# Reading a nanobody interface on a DUF2493 protein

The target is a DUF2493 domain-containing protein, and the sequence here may be just one domain of it. Its binding site combines an acidic helix and loop, the end of another helix, and a small hydrophobic strand patch.

Target sequence: MRVLVCGGRHWSDKAPIRNVLNLIPKIEVLIEGEARGADRLAKKVAGKRKIPVKELSAKWDKHGKAAGPIRNRKMLDEGDPDIVLAFHRNLEKSKGTRDMLQKAVSEGVPAAVCRE

Starting nanobody: QVQLVESGGGLVQPGGSLRLSCAASGITSSIRAMGWYRQAPGKQRELVARSVIDGHTYYADSVKGRFTISRDNDKSTVYLQMNSLKPEDTAVYYCNIKYNVPGLFYSPTSWGQGTQVTVSS

Computed backbone of the complex, before any changes:
């Protein structure tokens, strides 16, 4: 299963991420966007489990404010996820996480939100 | 059971063209996407092109402008037109279908058997 992780830049707890990923029997690759918080914590959790990680960084210097949405498009296109997992306490306050989820839903990729 | 059969592979000189076909049968679920992947010896399988049911298409940067994905909705068939072929396009090409299954928390995938494309002088 190809798993995309996104979420809050202030997400600080690895446990919910570890617990959710542990419910997936076989993770072929973890796709994350190299953001602070949820993305980097998911990379650490995957590293301990020796899960391959596909990193897709936003290019802020090149694209400015559009870098986040562009990276989110690439995560779906190049990551080819089977599921999207979002770790965020309050989606109303995150345009980036909502953008990722909206793109996933538009393409029919299942998505789940973990609030804590 | 869904079955995918690729065809149209072969040996071609650099600059040549091939058209790959993927015929699908036994489809009983909603199709989310159809795509083409390739795997060269010693490399990981990579996405080449994808056609999503919402109309979105994706091409890998290495094939943009040279490859075109298309569908024949009446025949449940997806195509990959490959023009201006290069030696680095040499790989086994696989088609796949991704589904939307009610009650399932992930999108399952069906794969074809693959067809060899070799670009050599």
């Amino acid at each position: 299963m190809r798993v995309l992780v996104c979420g809050g830049r202030h997400w600080s707890d690895k446990a919910p991420i570890r617990n959710v990923l542990n419910l997936i029997p076989k993770i072929e690759v973890l796709i994350e966007g190299e953001a602070r918080g949820a993305d980097r914590l998911a990379k650490k959790v995957a590293g301990k489990r020796k899960i391959p990680v596909k990193e897709l960084s936003a290019k802020w210097d090149k694209h400015g404010k559009a870098a986040g949405p562009i990276r989110n498009r690439k995560m779906l296109d190049e990551g080819d996820p089977d599921i999207v997992l979002a770790f965020h306490r309050n989606l109303e306050k995150s345009k980036g996480t909502r953008d990722m989820l909206q793109k996933a839903v538009s393409e029919g990729v299942p998505a789940a939100v973990c609030r804590e | 059971q869904v079955q995918l059969v690729e065809s149209g592979g072969g040996l071609v000189q650099p600059g040549g063209s091939l058209r790959l076909s993927c015929a699908a049968s036994g489809i009983t679920s909603s199709i989310r996407a159809m795509g083409w992947y390739r795997q060269a010896p010693g490399k990981q399988r990579e996405l080449v092109a994808r056609s999503v049911i919402d109309g979105h298409t994706y091409y890998a940067d290495s094939v943009k402008g040279r490859f075109t994905i298309s569908r024949d909705n009446d025949k449940s068939t997806v195509y990959l037109q490959m023009n201006s072929l290069k030696p680095e396009d040499t790989a086994v090409y696989y088609c796949n279908i991704k589904y939307n299954v009610p009650g399932l928390f992930y999108s399952p995938t069906s794969w074809g058997q693959g067809t060899q494309v070799t670009v050599s002088s």

Numbering runs sequentially along each chain, with no antibody scheme. All structures and effects here come from computation, and none from experiment. Substitutions are always in the nanobody, and each mutant is built on and compared with the current lead, initially the starting design.

## The target's loops and acidic helix

Q: R32 in CDR1 rests against target E107, G108 and V109. What does R32H do?

A: Predicted binding is about unchanged, so the lead stays. Histidine keeps the G108 and V109 contacts and hydrogen bonds to the E107 backbone, which may make up for its shorter reach.

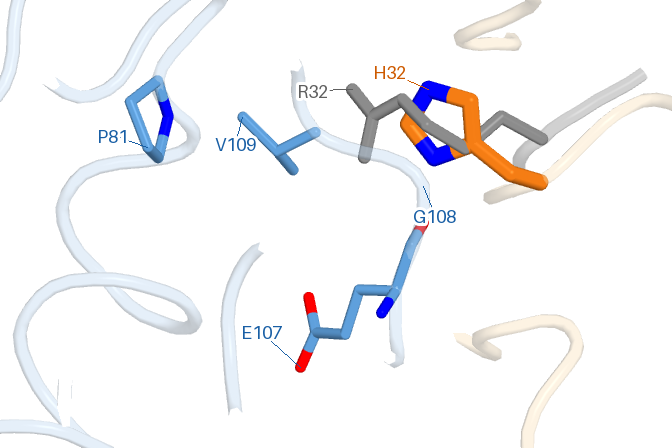
R32H near target E107, G108 and V109, with the old side chain gray, the new one orange and target residues blue. The close-ups each come from a single predicted structure, whose polar contacts are dashed; the text counts only contacts that most of the models share.

Q: In CDR3, K98 forms salt bridges with target D80 and D82, while Y106 touches target M1 and D82. What about K98Y with Y106F?

A: Predicted binding is much weaker, and the model cannot place the nanobody reliably. Losing a positive charge beside two aspartates is a plausible cause, though Y106 also loses its hydroxyl.

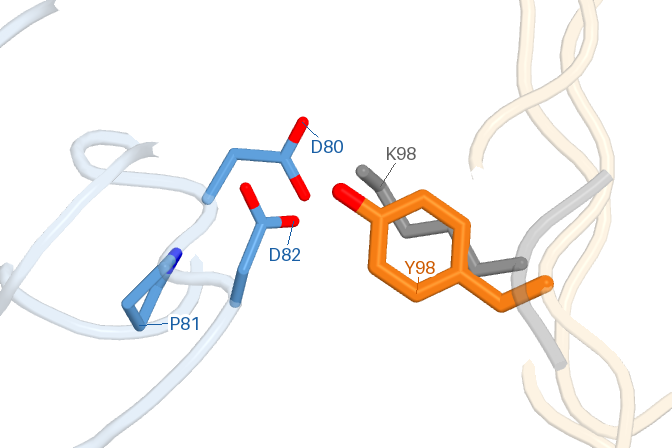
K98Y laid onto the earlier pose, by target D80, P81 and D82.

Q: In CDR2, H56 touches target R73 and hydrogen bonds to D77, which Y58 also contacts. How does H56A with Y58G fare?

A: The predicted effect is negative, with no dependable pose. Removing both rings probably leaves too little surface against the helix.

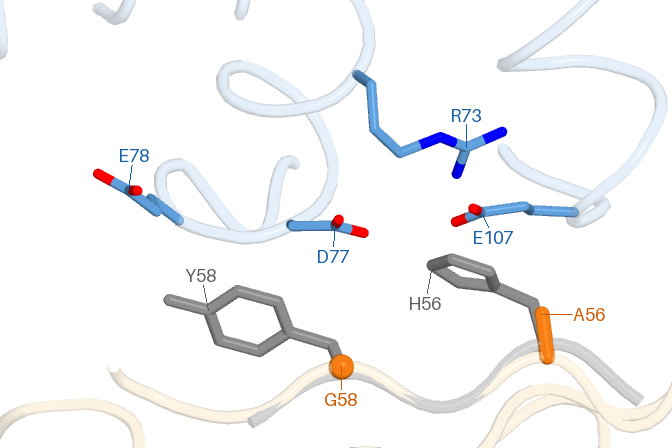
H56A and Y58G laid onto the earlier pose, near target R73, D77 and E78.

Q: Nanobody S107 lies against target D82, their backbones hydrogen bonded. What happens with S107G?

A: This mutant is predicted to bind worse. Glycine only grazes target P110, the backbone bond goes, and nanobody Y106 leaves D82. Added flexibility may loosen this stretch of CDR3.

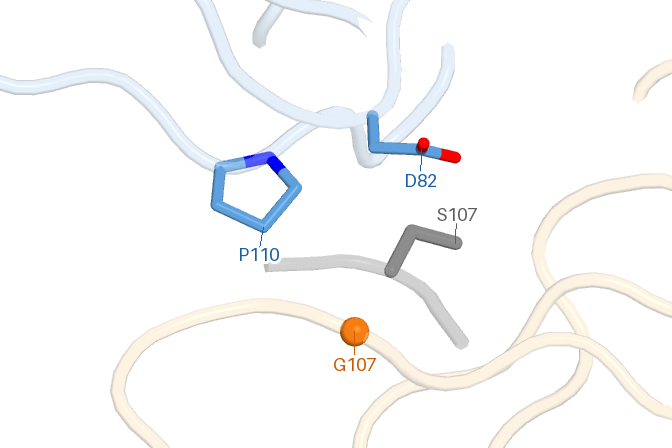
S107G beside target D82 and P110.

Q: H56 meets target R73 and D77, and K98 pairs with target D80 and D82. What comes of H56Y plus K98R?

A: Binding is far less likely, by the model, and no clear pose emerges. The ring and the charge survive, so added bulk at either position may be responsible.

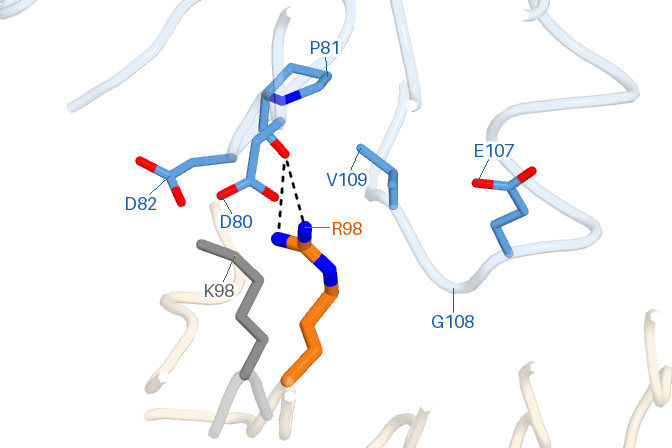
K98R near target D80, P81 and D82.

Q: R32 covers target E107 to V109, and Y106 touches target M1 and D82. What if R32H is combined with Y106M?

A: Predicted binding is reduced, and the placement is uncertain. Since R32H alone was neutral, suspicion falls on losing the tyrosine, or on the combination.

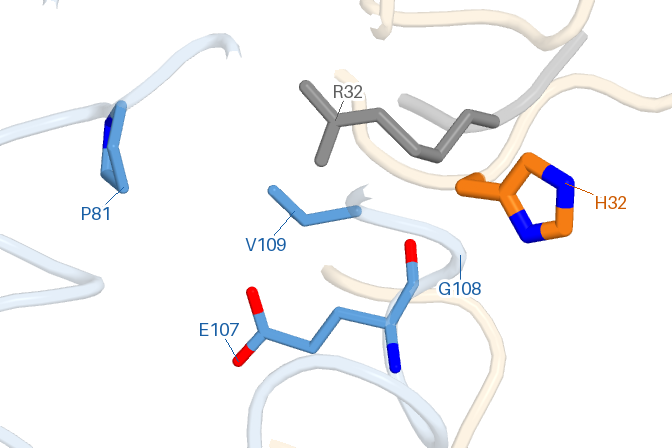
R32H by target P81, E107, G108 and V109.

## CDR2 and the strand patch

Q: Nanobody D54 hydrogen bonds to target S106, and F105 sits on target M1 and I83. What do D54S and F105I do together?

A: Predicted binding is stronger, and this becomes the current lead. S54 just brushes target S106 and E107, while I105 keeps I83. Nanobody R32 and N100 gain hydrogen bonds to the backbones of target P81 and G108, respectively. Removing a negative charge near E107 may help, but neither substitution is isolated.

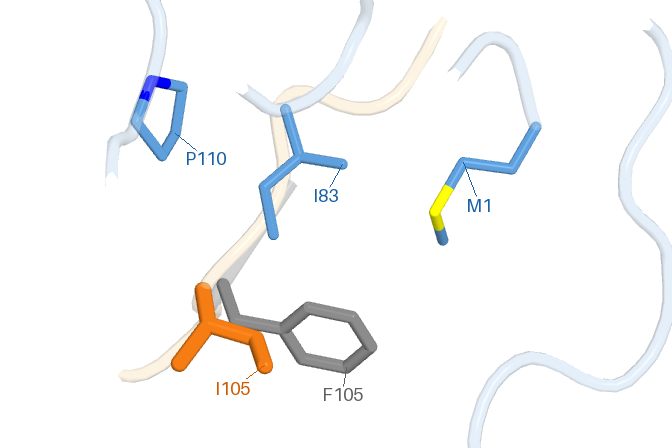
F105I near target M1, I83 and P110.

Q: R32 now bonds to target P81 and touches G108, while S54 skims target S106 and E107. How about R32N with S54G?

A: The pair is predicted to bind worse. N32 bonds to the G108 backbone instead of P81, and G54 has no lasting contact. Both may be too short for the earlier contacts.

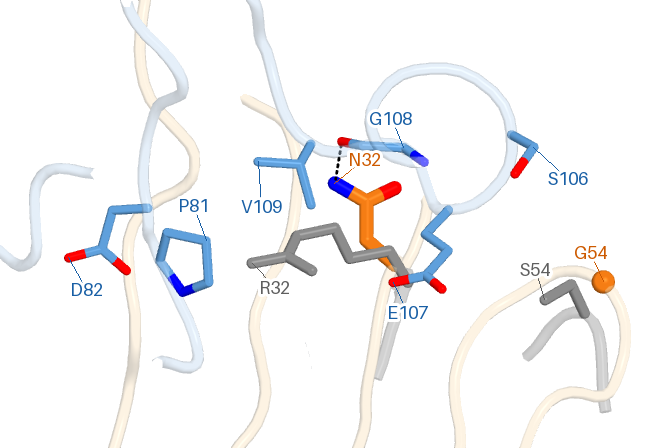
R32N and S54G near target P81, S106, E107 and G108.

Q: R50 in CDR2 bonds to the backbones of target L76 and D77 and forms a salt bridge with D80. What does R50K change?

A: The predicted effect is positive, and K50 is carried forward. Lysine keeps those polar contacts but no longer packs against D77. Nanobody R32 trades target P81 for E107 and V109. The slimmer cation may simply fit better.

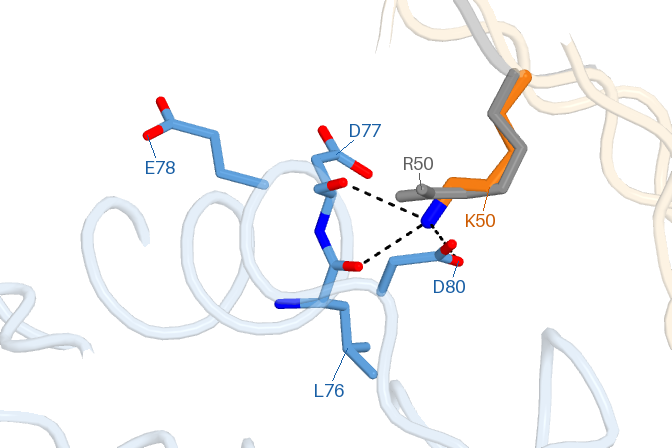
R50K beside target L76, D77 and D80.

Q: Nanobody Y106 currently touches target M1. What is the effect of Y106L?

A: Predicted binding drops sharply. Leucine reaches M1 and I24, but nanobody I105 loses target I83, and R32 swings from target E107 and G108 to D82. The tyrosine may help position the surrounding interface.

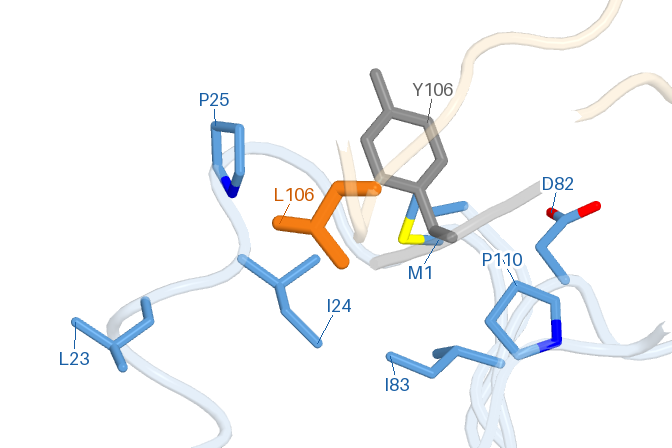
Y106L near target M1, I24 and I83.

## Along the target's D82 and E107

Q: R32 spans target E107 to V109, and V52 rests on E107. What follows from R32M with V52N?

A: This mutant is much less likely to bind, by the model. N52 gains a hydrogen bond to E107, but M32 keeps only G108, and nanobody S107 loses packing with target D82 and P110. The new bond apparently cannot offset these losses.

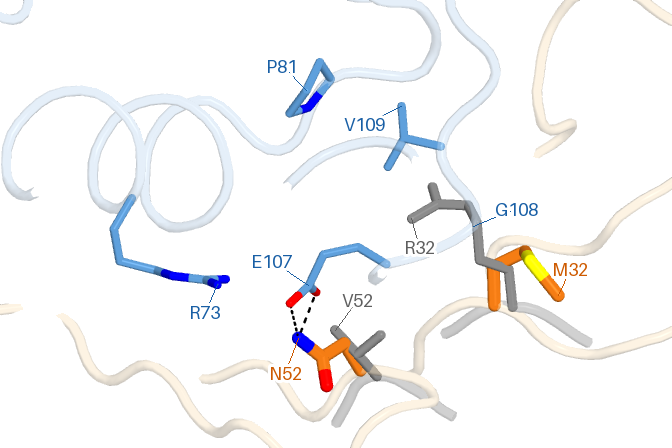
R32M and V52N near target E107, G108 and V109.

Q: Nanobody S107 and T109 both hydrogen bond to target D82, and S107 touches P110. What about S107N with T109G?

A: Predicted binding is far weaker. Neither new residue holds a stable contact, suggesting that this part of CDR3 comes away from D82.

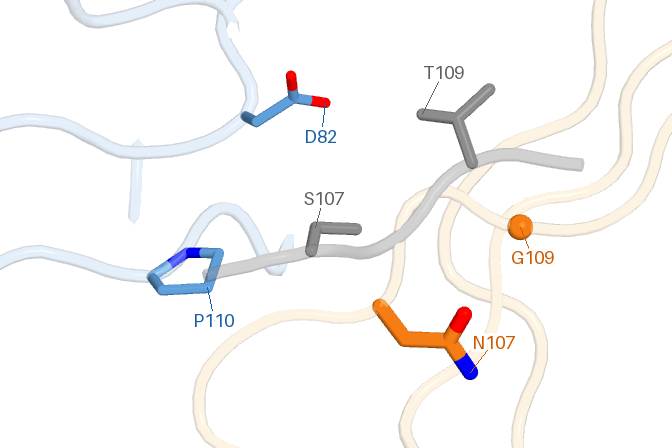
S107N and T109G by target D82 and P110.

Q: R32 lies along target E107 to V109, while H56 contacts target R73 and D77. How do R32Q and H56D fare?

A: The predicted effect is strongly negative, leaving no trustworthy pose. The pair removes a positive charge and adds a negative one near D77, probably a poor match for this acidic surface.

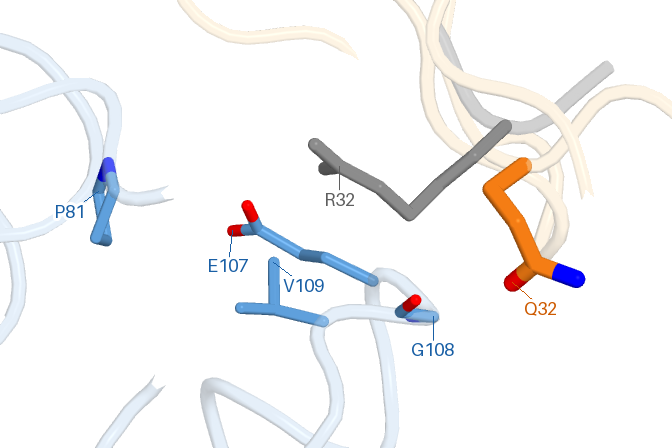
R32Q near target E107, G108 and V109.

Q: What does Y106P do to the tyrosine position that touches target M1?

A: It is predicted to bind much worse. Proline contacts target D82 while nanobody I105 takes over M1, and framework Y37 loses its hydrogen bond to target D80. Losing the aromatic ring and constraining the backbone may shift the whole pose.

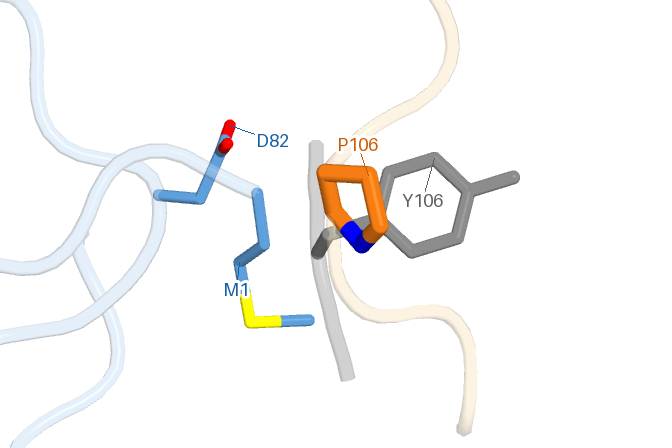
Y106P by target M1 and D82, with the old binder laid onto the new pose.

Q: S54 lightly touches target S106 and E107, and T109 bonds to target D82. What results from S54N with T109S?

A: Predicted binding is improved, making this the current lead. N54 hydrogen bonds to both the backbone and side chain of target S106, while S109 has no steady partner. Nanobody R32 regains target P81, and H56 bonds to target R73. The neutral amide is a plausible contributor, though it was not tested alone.

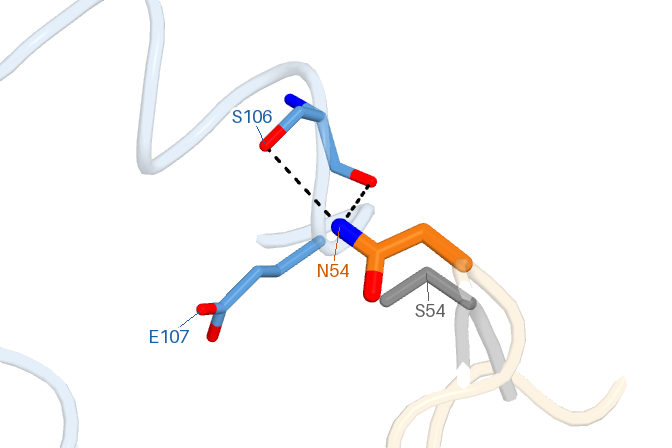
S54N beside target S106 and E107.

## The CDR loops across the site

Q: R32 bonds to target P81 and touches G108 and V109, while Y58 covers target D77 and E78. What about R32F with Y58I?

A: Predicted binding is greatly reduced, and the model settles on no convincing pose. Both side chains lose their hydrogen-bonding groups, which may suit this polar surface poorly.

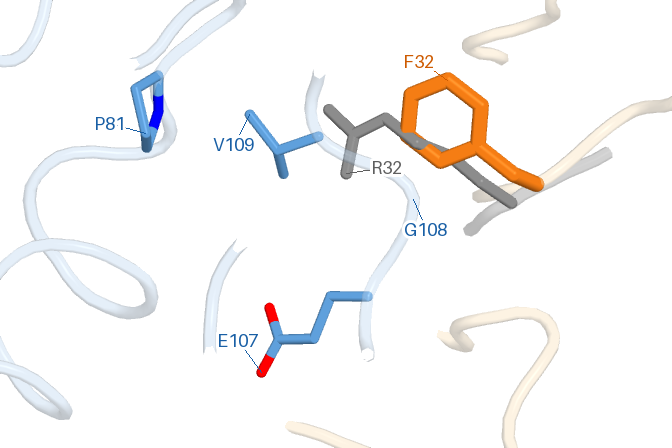
R32F near target P81, G108 and V109.

Q: Nanobody Y106 touches target M1 and D82, and S107 holds the D82 backbone. What happens with Y106R and S107K?

A: The mutant is predicted to bind far worse. Neither new residue keeps a contact, and nanobody I105 loses target I83. Positive charge near D82 seems no replacement for a close fit.

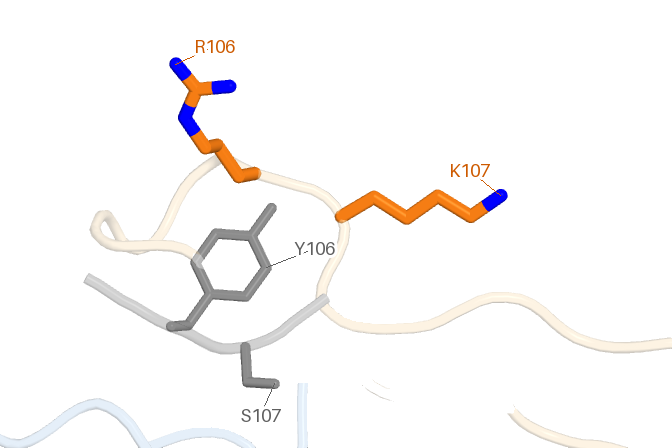
Y106R and S107K, with the old binder laid onto the new pose.

Q: V52 sits against target E107. What does V52K bring?

A: Predicted binding is much weaker. Lysine forms salt bridges with target D77 and E107 but also approaches the positive R73. Nanobody K50 and N54 lose their bonds to the backbones of target L76 and S106, so repulsion or crowding may outweigh the gains.

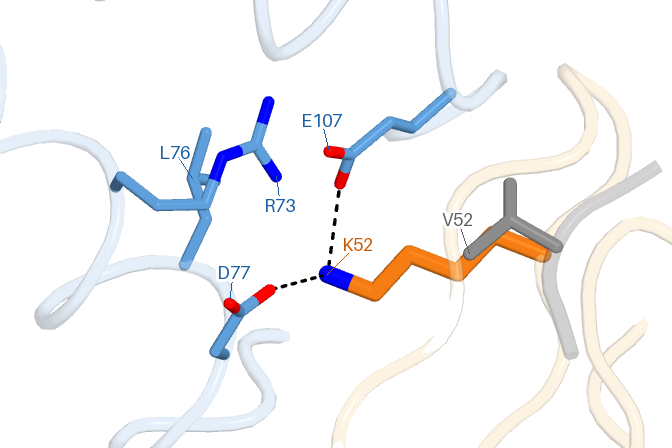
V52K among target R73, D77 and E107.

Q: R32 reaches the backbone of target P81 while touching G108 and V109. How does R32K compare?

A: The predicted effect is strongly negative. Lysine bonds to the G108 backbone but loses P81 and V109. Since the charge is preserved, side-chain shape and hydrogen-bond geometry probably matter here.

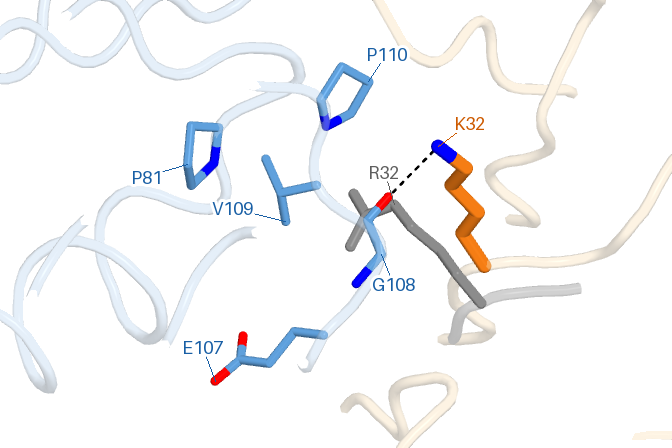
R32K near target P81, G108 and V109.

## The whole interface

The best design carries R50K, D54N, F105I and T109S. It is predicted to bind far better than the start, with moderate confidence in the modelled interface.

Final nanobody: QVQLVESGGGLVQPGGSLRLSCAASGITSSIRAMGWYRQAPGKQRELVAKSVINGHTYYADSVKGRFTISRDNDKSTVYLQMNSLKPEDTAVYYCNIKYNVPGLIYSPSSWGQGTQVTVSS

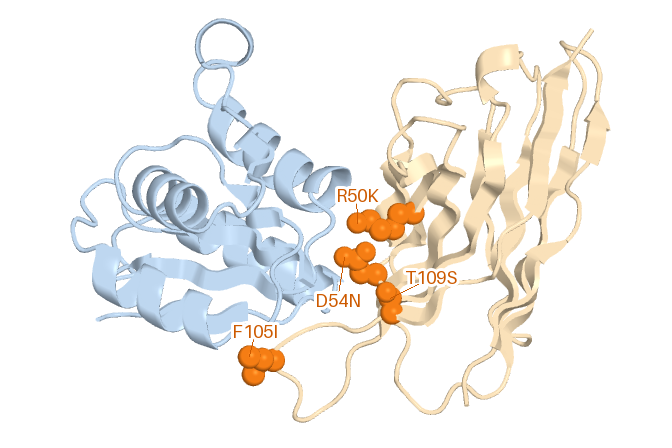
The final complex, with the target pale blue, the nanobody pale orange and side chains that differ from the start as orange spheres.

Against the target's acidic helix and loop, the predictions favor lysines at nanobody positions 50 and 98 facing D80, and the polar rings of H56 and Y58 over D77. Nanobody Y37 also bonds to D80, but was never varied. Near target S106 and E107, the favored design has a small hydrophobic V52 and a neutral hydrogen-bonding N54. Arginine at 32 spans target P81 to V109, and only histidine matched it, in the starting design.

In CDR3, the predictions favor a hydrophobic residue at 105 on target I83, tyrosine at 106 on target M1, and serine at 107 pairing with the backbone of target D82. They argue against replacing Y106 or S107, stripping the CDR2 rings, or adding positive charge just because the site is acidic, especially beside target R73.